# Reading a nanobody interface with a Zunongwangia protein

The target is a membrane or secreted protein from Zunongwangia, possibly a single domain of it.

Target sequence: MKILFSFIAFSIFQLVNAQSLAGLEGSWELISENETPVSLTTVRIYQDGFFAEGTKEGDYDFKNAKGGFYKQGESIYTEKFEFNSDDSLKVGTTVNYDFGVKGDTLKIWNDEISQIWLKIGDFQDDLSGVWIITGRERNGEMQRREIGDRKTIKILSGTRFQWIAYNSATGQFFATGGGSYLAKYGRYIENIEFFSKDDFRVGASLTFDYQIMNKEWNHRGKSSAGEPINEIWSPYKPEETITD

Starting nanobody, numbered sequentially rather than by an antibody scheme: QVQLQESGGGLVQAGGSLRLSCAASGRIPRFLFMGWYRQAPGKEREFVATILWGGDTDYADSVKGRFTISRDNAKNTVYLQMNSLKPEDTAVYYCAAGTDYHYIDLEDLEDRTNYWGQGTQVTVSS

Predicted complex (target, then binder):
């Protein structure tokens, strides 16, 4: 009885401490900006120190995307853009905010802007993470490549995904797409809800097989044209962390 | 069933211009992207330019500002206007097209290229 009580008390301390350190990881929808309800649809994903968001009007009209690194302190929330489709001059800039999380509501604000976000998912699965392509099969052989300045990143968290193609050296944004996903028992399903350069693809559902091997995502399936796909995605770690 | 045929290559002096064309024939699908690659002797094939169905473009850094890609979807034809040509632009230029993509990055588009032309020689003399 004495040993059992000590074991339970220790476990409760561990759970409480972990919950007090819980971050923003998951998917969120913007509901208000500067005390005004938003008219556009904006979804943001936080995972592993990286964030991405996409904004659309109605079902098909992609508007913008931005994202990069974030750091959540005790009372200060910091963003550093790695891409911004509306303003590449903001790439590499750091912005601080106050923030608060209450239930499923996130508020972030400073002297210029105030935003309220609603959590739409925080489920963590095998593919939750930030990924970059480091291998592709060509002619029956897996070909690995080094990470260069042109990047395609995929962020998955809270049952939402977003991929972003950009140049990390210049900050030039090229394209993005995203939506909902399921990853379970080696099956990965994407439902495309926005695509910056091809709204024809919105509403498509794509199915793949996945396996995590040596912390890498092995991604296999067929294109819509029936051609084989075999890719390796590696964890994308920030080359530079936010020190502030 | 689909064939891509390049034309407009040739010999030109440095600083000159050429316009390449690539026409599709046969049972032509909807190309979601078309583009140009080039291969100089003893080198690997390299990306030059791409254009999506909706008109968005991208270019290799080595040609940006000098080359312009365009397409005529009604004619199933892609063009490459090459200005301010340099001897380093000497290569065989290949037309490319594909009917699918997941991401719009250079490696993904190349991997999903279903159709390649036979190439046209561009030679830039100094």
């Amino acid at each position: 009885m004495k040993i059992l009580f000590s074991f339970i008390a220790f476990s409760i301390f561990q759970l409480v401490n972990a919950q007090s350190l819980a971050g923003l990881e998951g998917s969120w929808e913007l509901i208000s900006e500067n005390e005004t309800p938003v008219s556009l649809t904006t979804v943001r994903i936080y995972q592993d120190g990286f964030f991405a968001e996409g904004t659309k009007e109605g079902d098909y009209d992609f508007k913008n995307a931005k994202g990069g690194f974030y750091k959540q302190g005790e009372s200060i929330y910091t963003e550093k853009f790695e891409f911004n489709s509306d303003d590449s001059l903001k790439v590499g800039t750091t912005v601080n905010y106050d923030f608060g999380v209450k239930g499923d509501t996130l508020k972030i604000w400073n002297d210029e802007i105030s935003q309220i976000w609603l959590k739409i998912g925080d489920f963590q699965d095998d593919l939750s993470g930030v990924w970059i392509i480091t291998g592709r099969e060509r002619n029956g052989e897996m070909q690995r490549r080094e990470i260069g300045d042109r990047k395609t990143i995929k962020i998955l968290s809270g049952t939402r995904f977003q991929w972003i193609a950009y140049n990390s050296a210049t900050g030039q944004f090229f394209a993005t797409g995203g939506g909902s996903y399921l990853a379970k028992y080696g099956r990965y399903i994407e439902n495309i809800e926005f695509f910056s350069k091809d709204d024809f693809r919105v509403g498509a559902s794509l199915t793949f097989d996945y396996q995590i091997m040596n912390k890498e995502w092995n991604h296999r399936g067929k294109s819509s044209a029936g051609e084989p796909i075999n890719e390796i995605w590696s964890p994308y770690k920030p080359e530079e962390t936010i020190t502030d | 069933q689909v064939q891509l045929q390049e034309s407009g290559g040739g010999l030109v002096q440095a600083g000159g211009s050429l316009r390449l064309s690539c026409a599709a024939s046969g049972r032509i699908p909807r190309f979601l992207f078309m583009g140009w690659y080039r291969q100089a002797p003893g080198k690997e094939r390299e990306f030059v330019a791409t254009i999506l169905w909706g008109g968005d473009t991208d270019y290799a850094d080595s040609v940006k500002g000098r080359f312009t890609i365009s397409r005529d979807n009604a004619k199933n034809t892609v063009y490459l206007q090459m200005n301010s040509l340099k001897p380093e632009d000497t290569a065989v230029y290949y037309c490319a097209a594909g009917t699918d993509y997941h991401y719009i990055d250079l490696e993904d588009l190349e991997d999903r290229t279903n159709y390649w032309g036979q190439g046209t020689q561009v030679t830039v003399s100094s």

All structures and binding changes here come from a computational model judging predicted interfaces, not from measurement.

## CDR3 and the target's aromatic residues

Q: The binder's His102, in CDR3, rests against target Phe208. What happens with glycine in place of His102?

A: Predicted affinity falls, and the starting design remains the running best. No reliable pose emerges, but glycine probably gives up packing and loosens the loop.

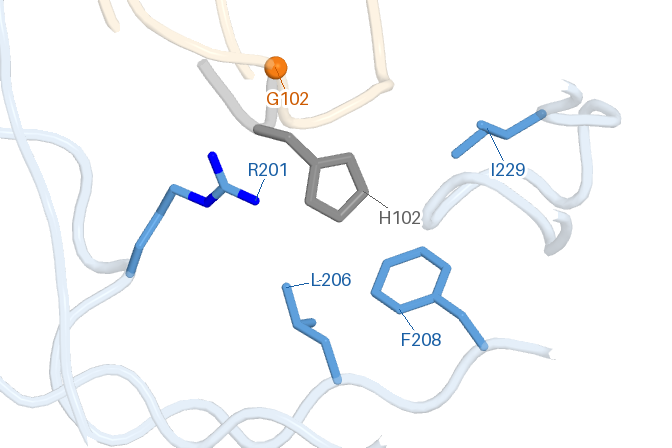
Glycine in place of His102, with the old side chain gray, the new residue orange and target Arg201, Leu206, Phe208 and Ile229 blue. Only one of the repeated predictions is pictured each time, with dashes for its possible hydrogen bonds; the discussion ignores those that don't recur across predictions.

Q: The binder's Tyr103 lies against target Thr152, Trp163 and Trp233 and hydrogen-bonds to Lys154. How does proline in its place fare?

A: The predicted effect is strongly negative, so tyrosine stays. The binder cannot be placed with confidence. Proline may both sacrifice those contacts and distort the backbone.

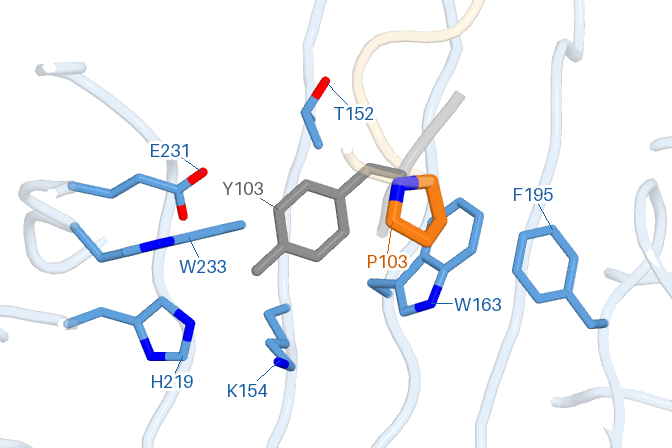
Proline in place of Tyr103, near target Thr152, Lys154, Trp163 and Trp233.

## CDR2 and target Lys197

Q: Gly54, in the binder's CDR2, has no steady partner on the target. What does serine in its place do?

A: Predicted affinity rises, making this the running best. Ser54 only grazes target Lys197, while binder Thr50 and Leu109 now meet target Phe174. So light a touch explains little, and the benefit may come from steadying the loop.

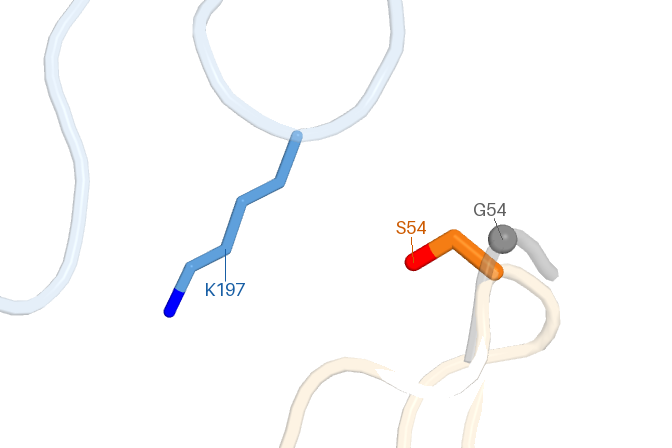
Serine in place of Gly54, beside target Lys197.

Q: Binder Leu52 leans on target Lys197, while binder Trp53 makes no lasting contact. What about tyrosine in place of Leu52 and glycine in place of Trp53?

A: Predicted affinity rises sharply, and both substitutions carry forward. Tyr52 spans target Phe174 and Lys197, and Gly53 brushes Lys197 and Asp198. The pose shifts: Arg30 in CDR1 gains a salt bridge to target Asp198, while binder Asp100 loses one to target Arg201. The ring's reach and the removal of a bulky tryptophan may both contribute.

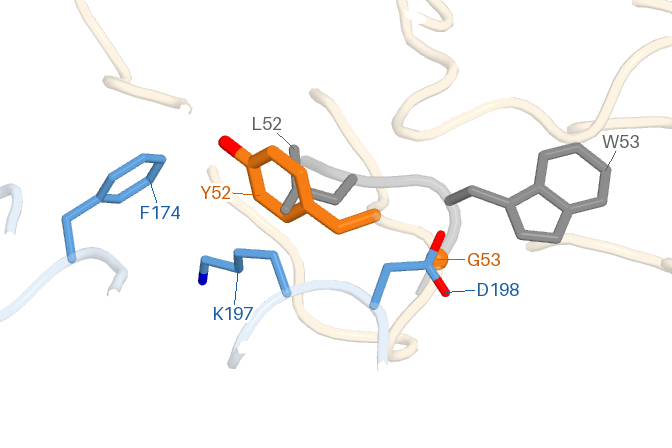
Tyrosine in place of Leu52 and glycine in place of Trp53, with target Phe174, Lys197 and Asp198.

## Around target Trp163 and Phe174

Q: In CDR3, Ile104 touches target Trp163, Phe174 and Phe195, and Glu107 touches target Arg150. What follows from phenylalanine in place of Ile104 and aspartate in place of Glu107?

A: Predicted affinity is essentially unchanged, and the running best stands. Phe104 keeps Trp163 and Phe174 but loses Phe195, while Asp107 adds a salt bridge to Arg150. The effects may cancel, or both may be small.

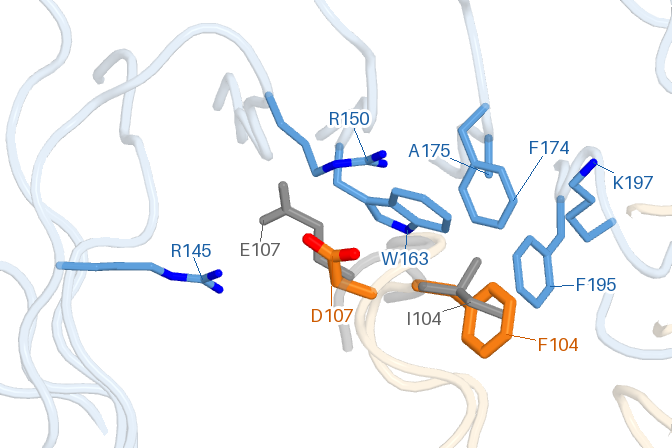
Phenylalanine in place of Ile104 and aspartate in place of Glu107, with target Arg150, Trp163, Phe174 and Phe195.

Q: Binder Tyr103 now contacts target Ile133, Thr152, Trp163 and Trp233, and binder Leu106 contacts target Phe174. How do valine in place of Tyr103 and isoleucine in place of Leu106 compare?

A: The predicted effect is positive, and this variant becomes the running best. Val103 retains both tryptophans, Ile106 retains Phe174, and binder Leu32 reaches target Lys197. A compact hydrophobic side chain may sit more comfortably against the tryptophans, though this pair alone cannot assign the credit.

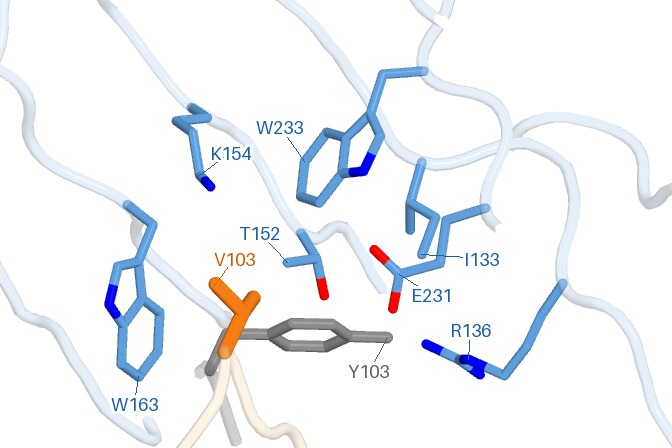
Valine in place of Tyr103, with target Ile133, Thr152, Trp163 and Trp233.

Q: Back in CDR2, Tyr52 lies against target Phe174 and Lys197. What does isoleucine in its place do?

A: Predicted affinity falls steeply, so Tyr52 is kept. With no dependable pose the reason is uncertain, but a shorter, branched side chain probably cannot span both partners as the flat ring does.

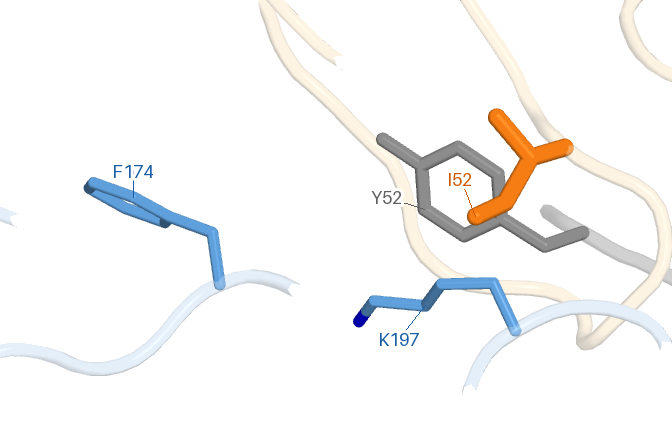
Isoleucine in place of Tyr52, with target Phe174 and Lys197.

## The target's arginines and its Ser224 loop

Q: Binder Asp105 touches target Ala165 and forms a salt bridge with Arg150, while binder Glu107 pairs with target Arg145. What happens with valine in place of Asp105 and tyrosine in place of Glu107?

A: The predicted effect is strongly negative, and neither is kept. Val105 lies against target Thr152, Trp163 and Trp233, and Tyr107 only skims the two arginines. The new packing apparently cannot repay the lost charge pairing.

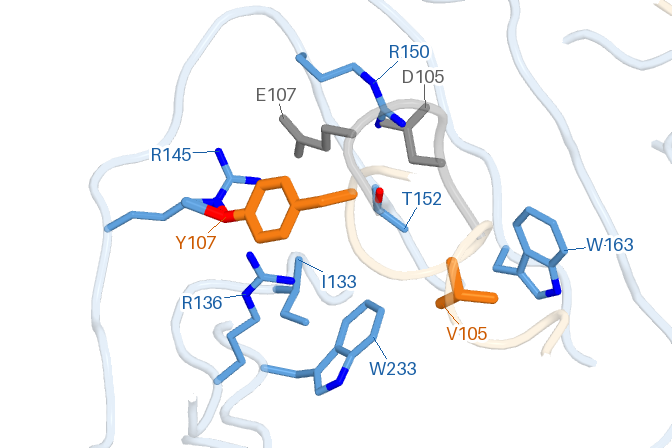
Valine in place of Asp105 and tyrosine in place of Glu107, with the old binder overlaid on the new pose near target Arg145, Arg150, Thr152 and Trp163.

Q: In CDR3, Thr99 grazes target Arg201, Ser224 and Ala225, while Tyr101 nestles among target Ile192, Phe195, Arg201, Ala204, Leu206 and Ser224. What about arginine in place of Thr99 and methionine in place of Tyr101?

A: Predicted affinity falls, leaving the running best unchanged. Arg99 touches Ala225 and makes a backbone hydrogen bond to Arg201, but Met101 misses Ile192, Phe195 and Ala204. Methionine may fill this largely hydrophobic site less well, although an arginine close to Arg201 could also be costly.

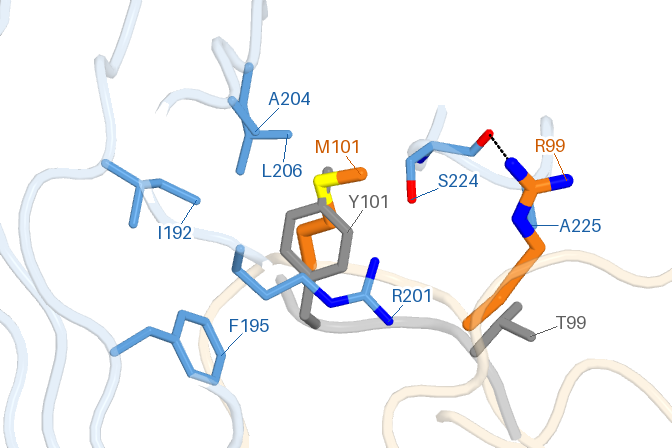
Methionine in place of Tyr101 and arginine in place of Thr99, with target Ile192, Phe195, Arg201, Leu206 and Ala225.

Q: Binder Arg30 pairs with target Asp198, touches Phe200 and hydrogen-bonds through its backbone to Arg201. Binder Asp105 pairs with target Arg150. How do histidine in place of Arg30 and leucine in place of Asp105 fare?

A: There is a large fall in predicted affinity, and the variant is set aside. His30 hydrogen-bonds to Asp198 and still meets Phe200, and Leu105 still touches target Arg150 and Ala165. Both salt bridges are gone, suggesting that charge matters at one or both positions.

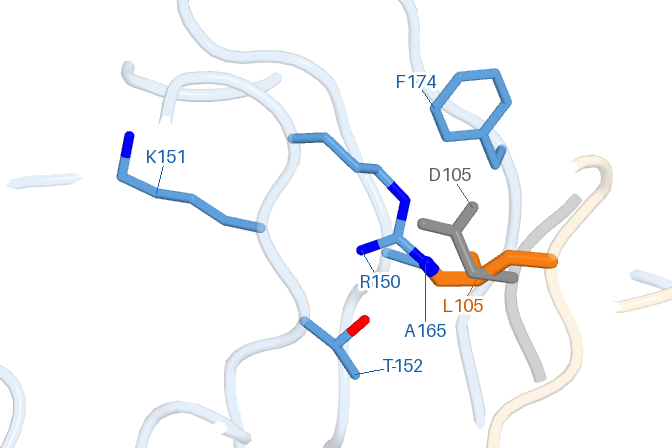
Leucine in place of Asp105, with target Arg150, Ala165 and Phe174.

## The middle of CDR3 and the target's tryptophans

Q: Binder Val103 sits against target Trp163 and Trp233. What does leucine in its place do?

A: The predicted effect is negative, so valine stays. Leu103 leaves both tryptophans for target Phe174, and neighboring contacts rearrange. Both side chains are hydrophobic, so shape is the likely difference.

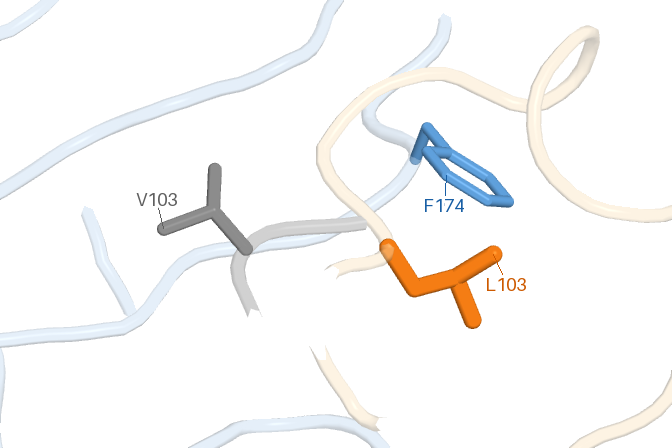
Leucine in place of Val103, with the old binder overlaid on the new pose beside target Phe174.

Q: Binder Ile104 now only brushes target Trp163, Ala165, Phe174, Ala175 and Phe195. What happens with histidine in its place?

A: Predicted affinity falls sharply, and isoleucine is retained. His104 settles against target Thr152 and Trp163, but binder Tyr52 loses target Phe174, and binder Gly53 loses its backbone hydrogen bond with target Lys197. A polar ring may suit these nonpolar surroundings poorly and unsettle CDR2 as well.

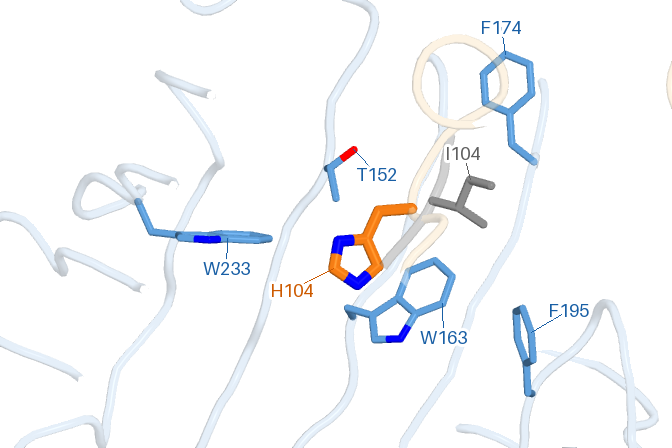
Histidine in place of Ile104, with target Thr152, Trp163, Phe174 and Phe195.

Q: With binder Ile106 retained, what comes of restoring tyrosine in place of Val103, which touches target Trp163 and Trp233?

A: Predicted affinity falls, and Val103 stays. Tyr103 adds target Ile133, Thr152 and a hydrogen bond to Arg136, yet binder Leu32 loses target Lys197 and binder Glu107 loses its salt bridge. This isolates a preference for valine, perhaps because the larger ring makes its contacts at the expense of others.

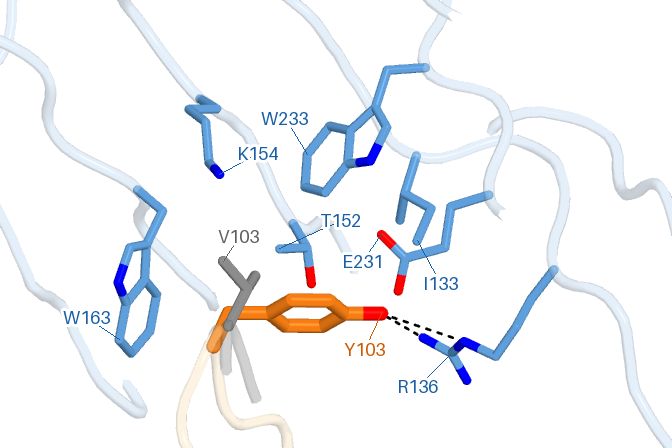
Tyrosine in place of Val103, with target Ile133, Arg136, Thr152, Trp163 and Trp233.

## Charged surfaces facing CDR3 and CDR2

Q: Binder Asp105 and Asp108 form salt bridges with target Arg150 and Arg136, respectively. What about lysine in place of Asp105 and glutamate in place of Asp108?

A: The predicted effect is strongly negative, and both aspartates remain. No trustworthy pose is found. Repulsion between Lys105 and Arg150 is plausible, though the longer Glu108 may contribute.

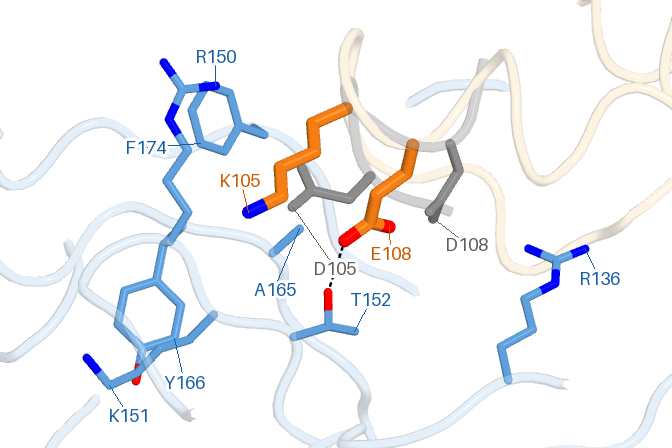
Lysine in place of Asp105 and glutamate in place of Asp108, with target Arg136, Arg150 and Ala165.

Q: Binder Ser54 now hydrogen-bonds to the backbone of target Lys197, and binder Ile106 rests on target Phe174. How do aspartate in place of Ser54 and glutamate in place of Ile106 fare?

A: Predicted affinity falls a long way, and neither is adopted. Asp54 hydrogen-bonds to the backbones of target Asp198 and Asp199 but sits near their negative charges. Glu106 keeps Phe174 and pairs with target Arg150, while binder Tyr52 loses Phe174. Repulsion at position 54, a charge against an aromatic ring at 106, or both may outweigh the new bonds.

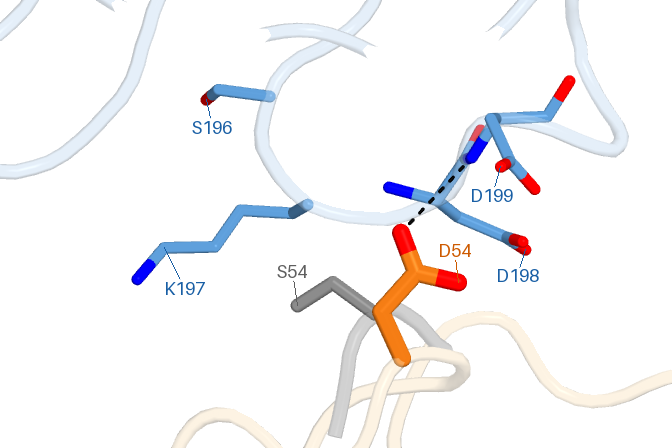
Aspartate in place of Ser54, with target Ser196, Lys197, Asp198 and Asp199.

## The whole interface

The best design overall carries Tyr52, Gly53, Ser54, Val103 and Ile106. Its predicted affinity is far above that of the start, and its interface is modelled with confidence.

Final sequence: QVQLQESGGGLVQAGGSLRLSCAASGRIPRFLFMGWYRQAPGKEREFVATIYGSGDTDYADSVKGRFTISRDNAKNTVYLQMNSLKPEDTAVYYCAAGTDYHVIDIEDLEDRTNYWGQGTQVTVSS

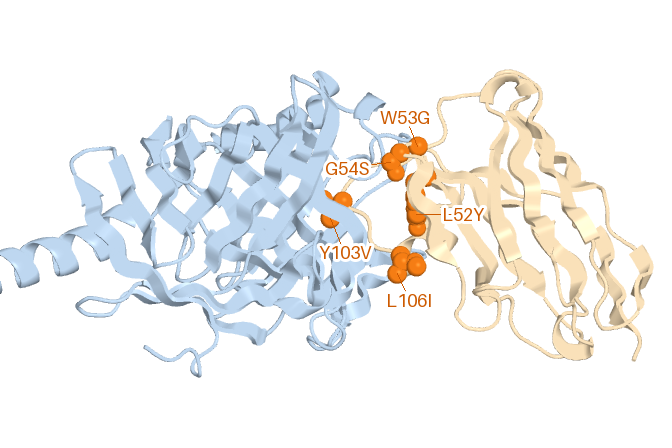
The final complex, with the target pale blue, the binder pale orange and side chains that differ from the start as orange spheres.

In CDR2, the predictions favor an aromatic Tyr52 across target Phe174 and Lys197, followed by small, uncharged Gly53 and Ser54 along the Lys197 backbone. In CDR3, they favor Tyr101 in its hydrophobic site, His102 against target Phe208, a compact Val103 on target Trp163 and Trp233, and nonpolar side chains at 104 and 106.

Around this core they favor complementary charge. Binder Asp105, Glu107, Asp108 and Asp111 pair with target Arg150, Arg145, Arg136 and Arg138, respectively, and binder Arg30 pairs with target Asp198. Every variant that replaces Asp105 has much lower predicted affinity, although each carries a second substitution.

In the binder, the predictions disfavor isoleucine at 52, glycine at 102, histidine at 104, and proline, leucine or tyrosine at 103, as well as acids introduced together at 54 and 106. Extra contacts at one position appear to help little when they disturb the fit elsewhere.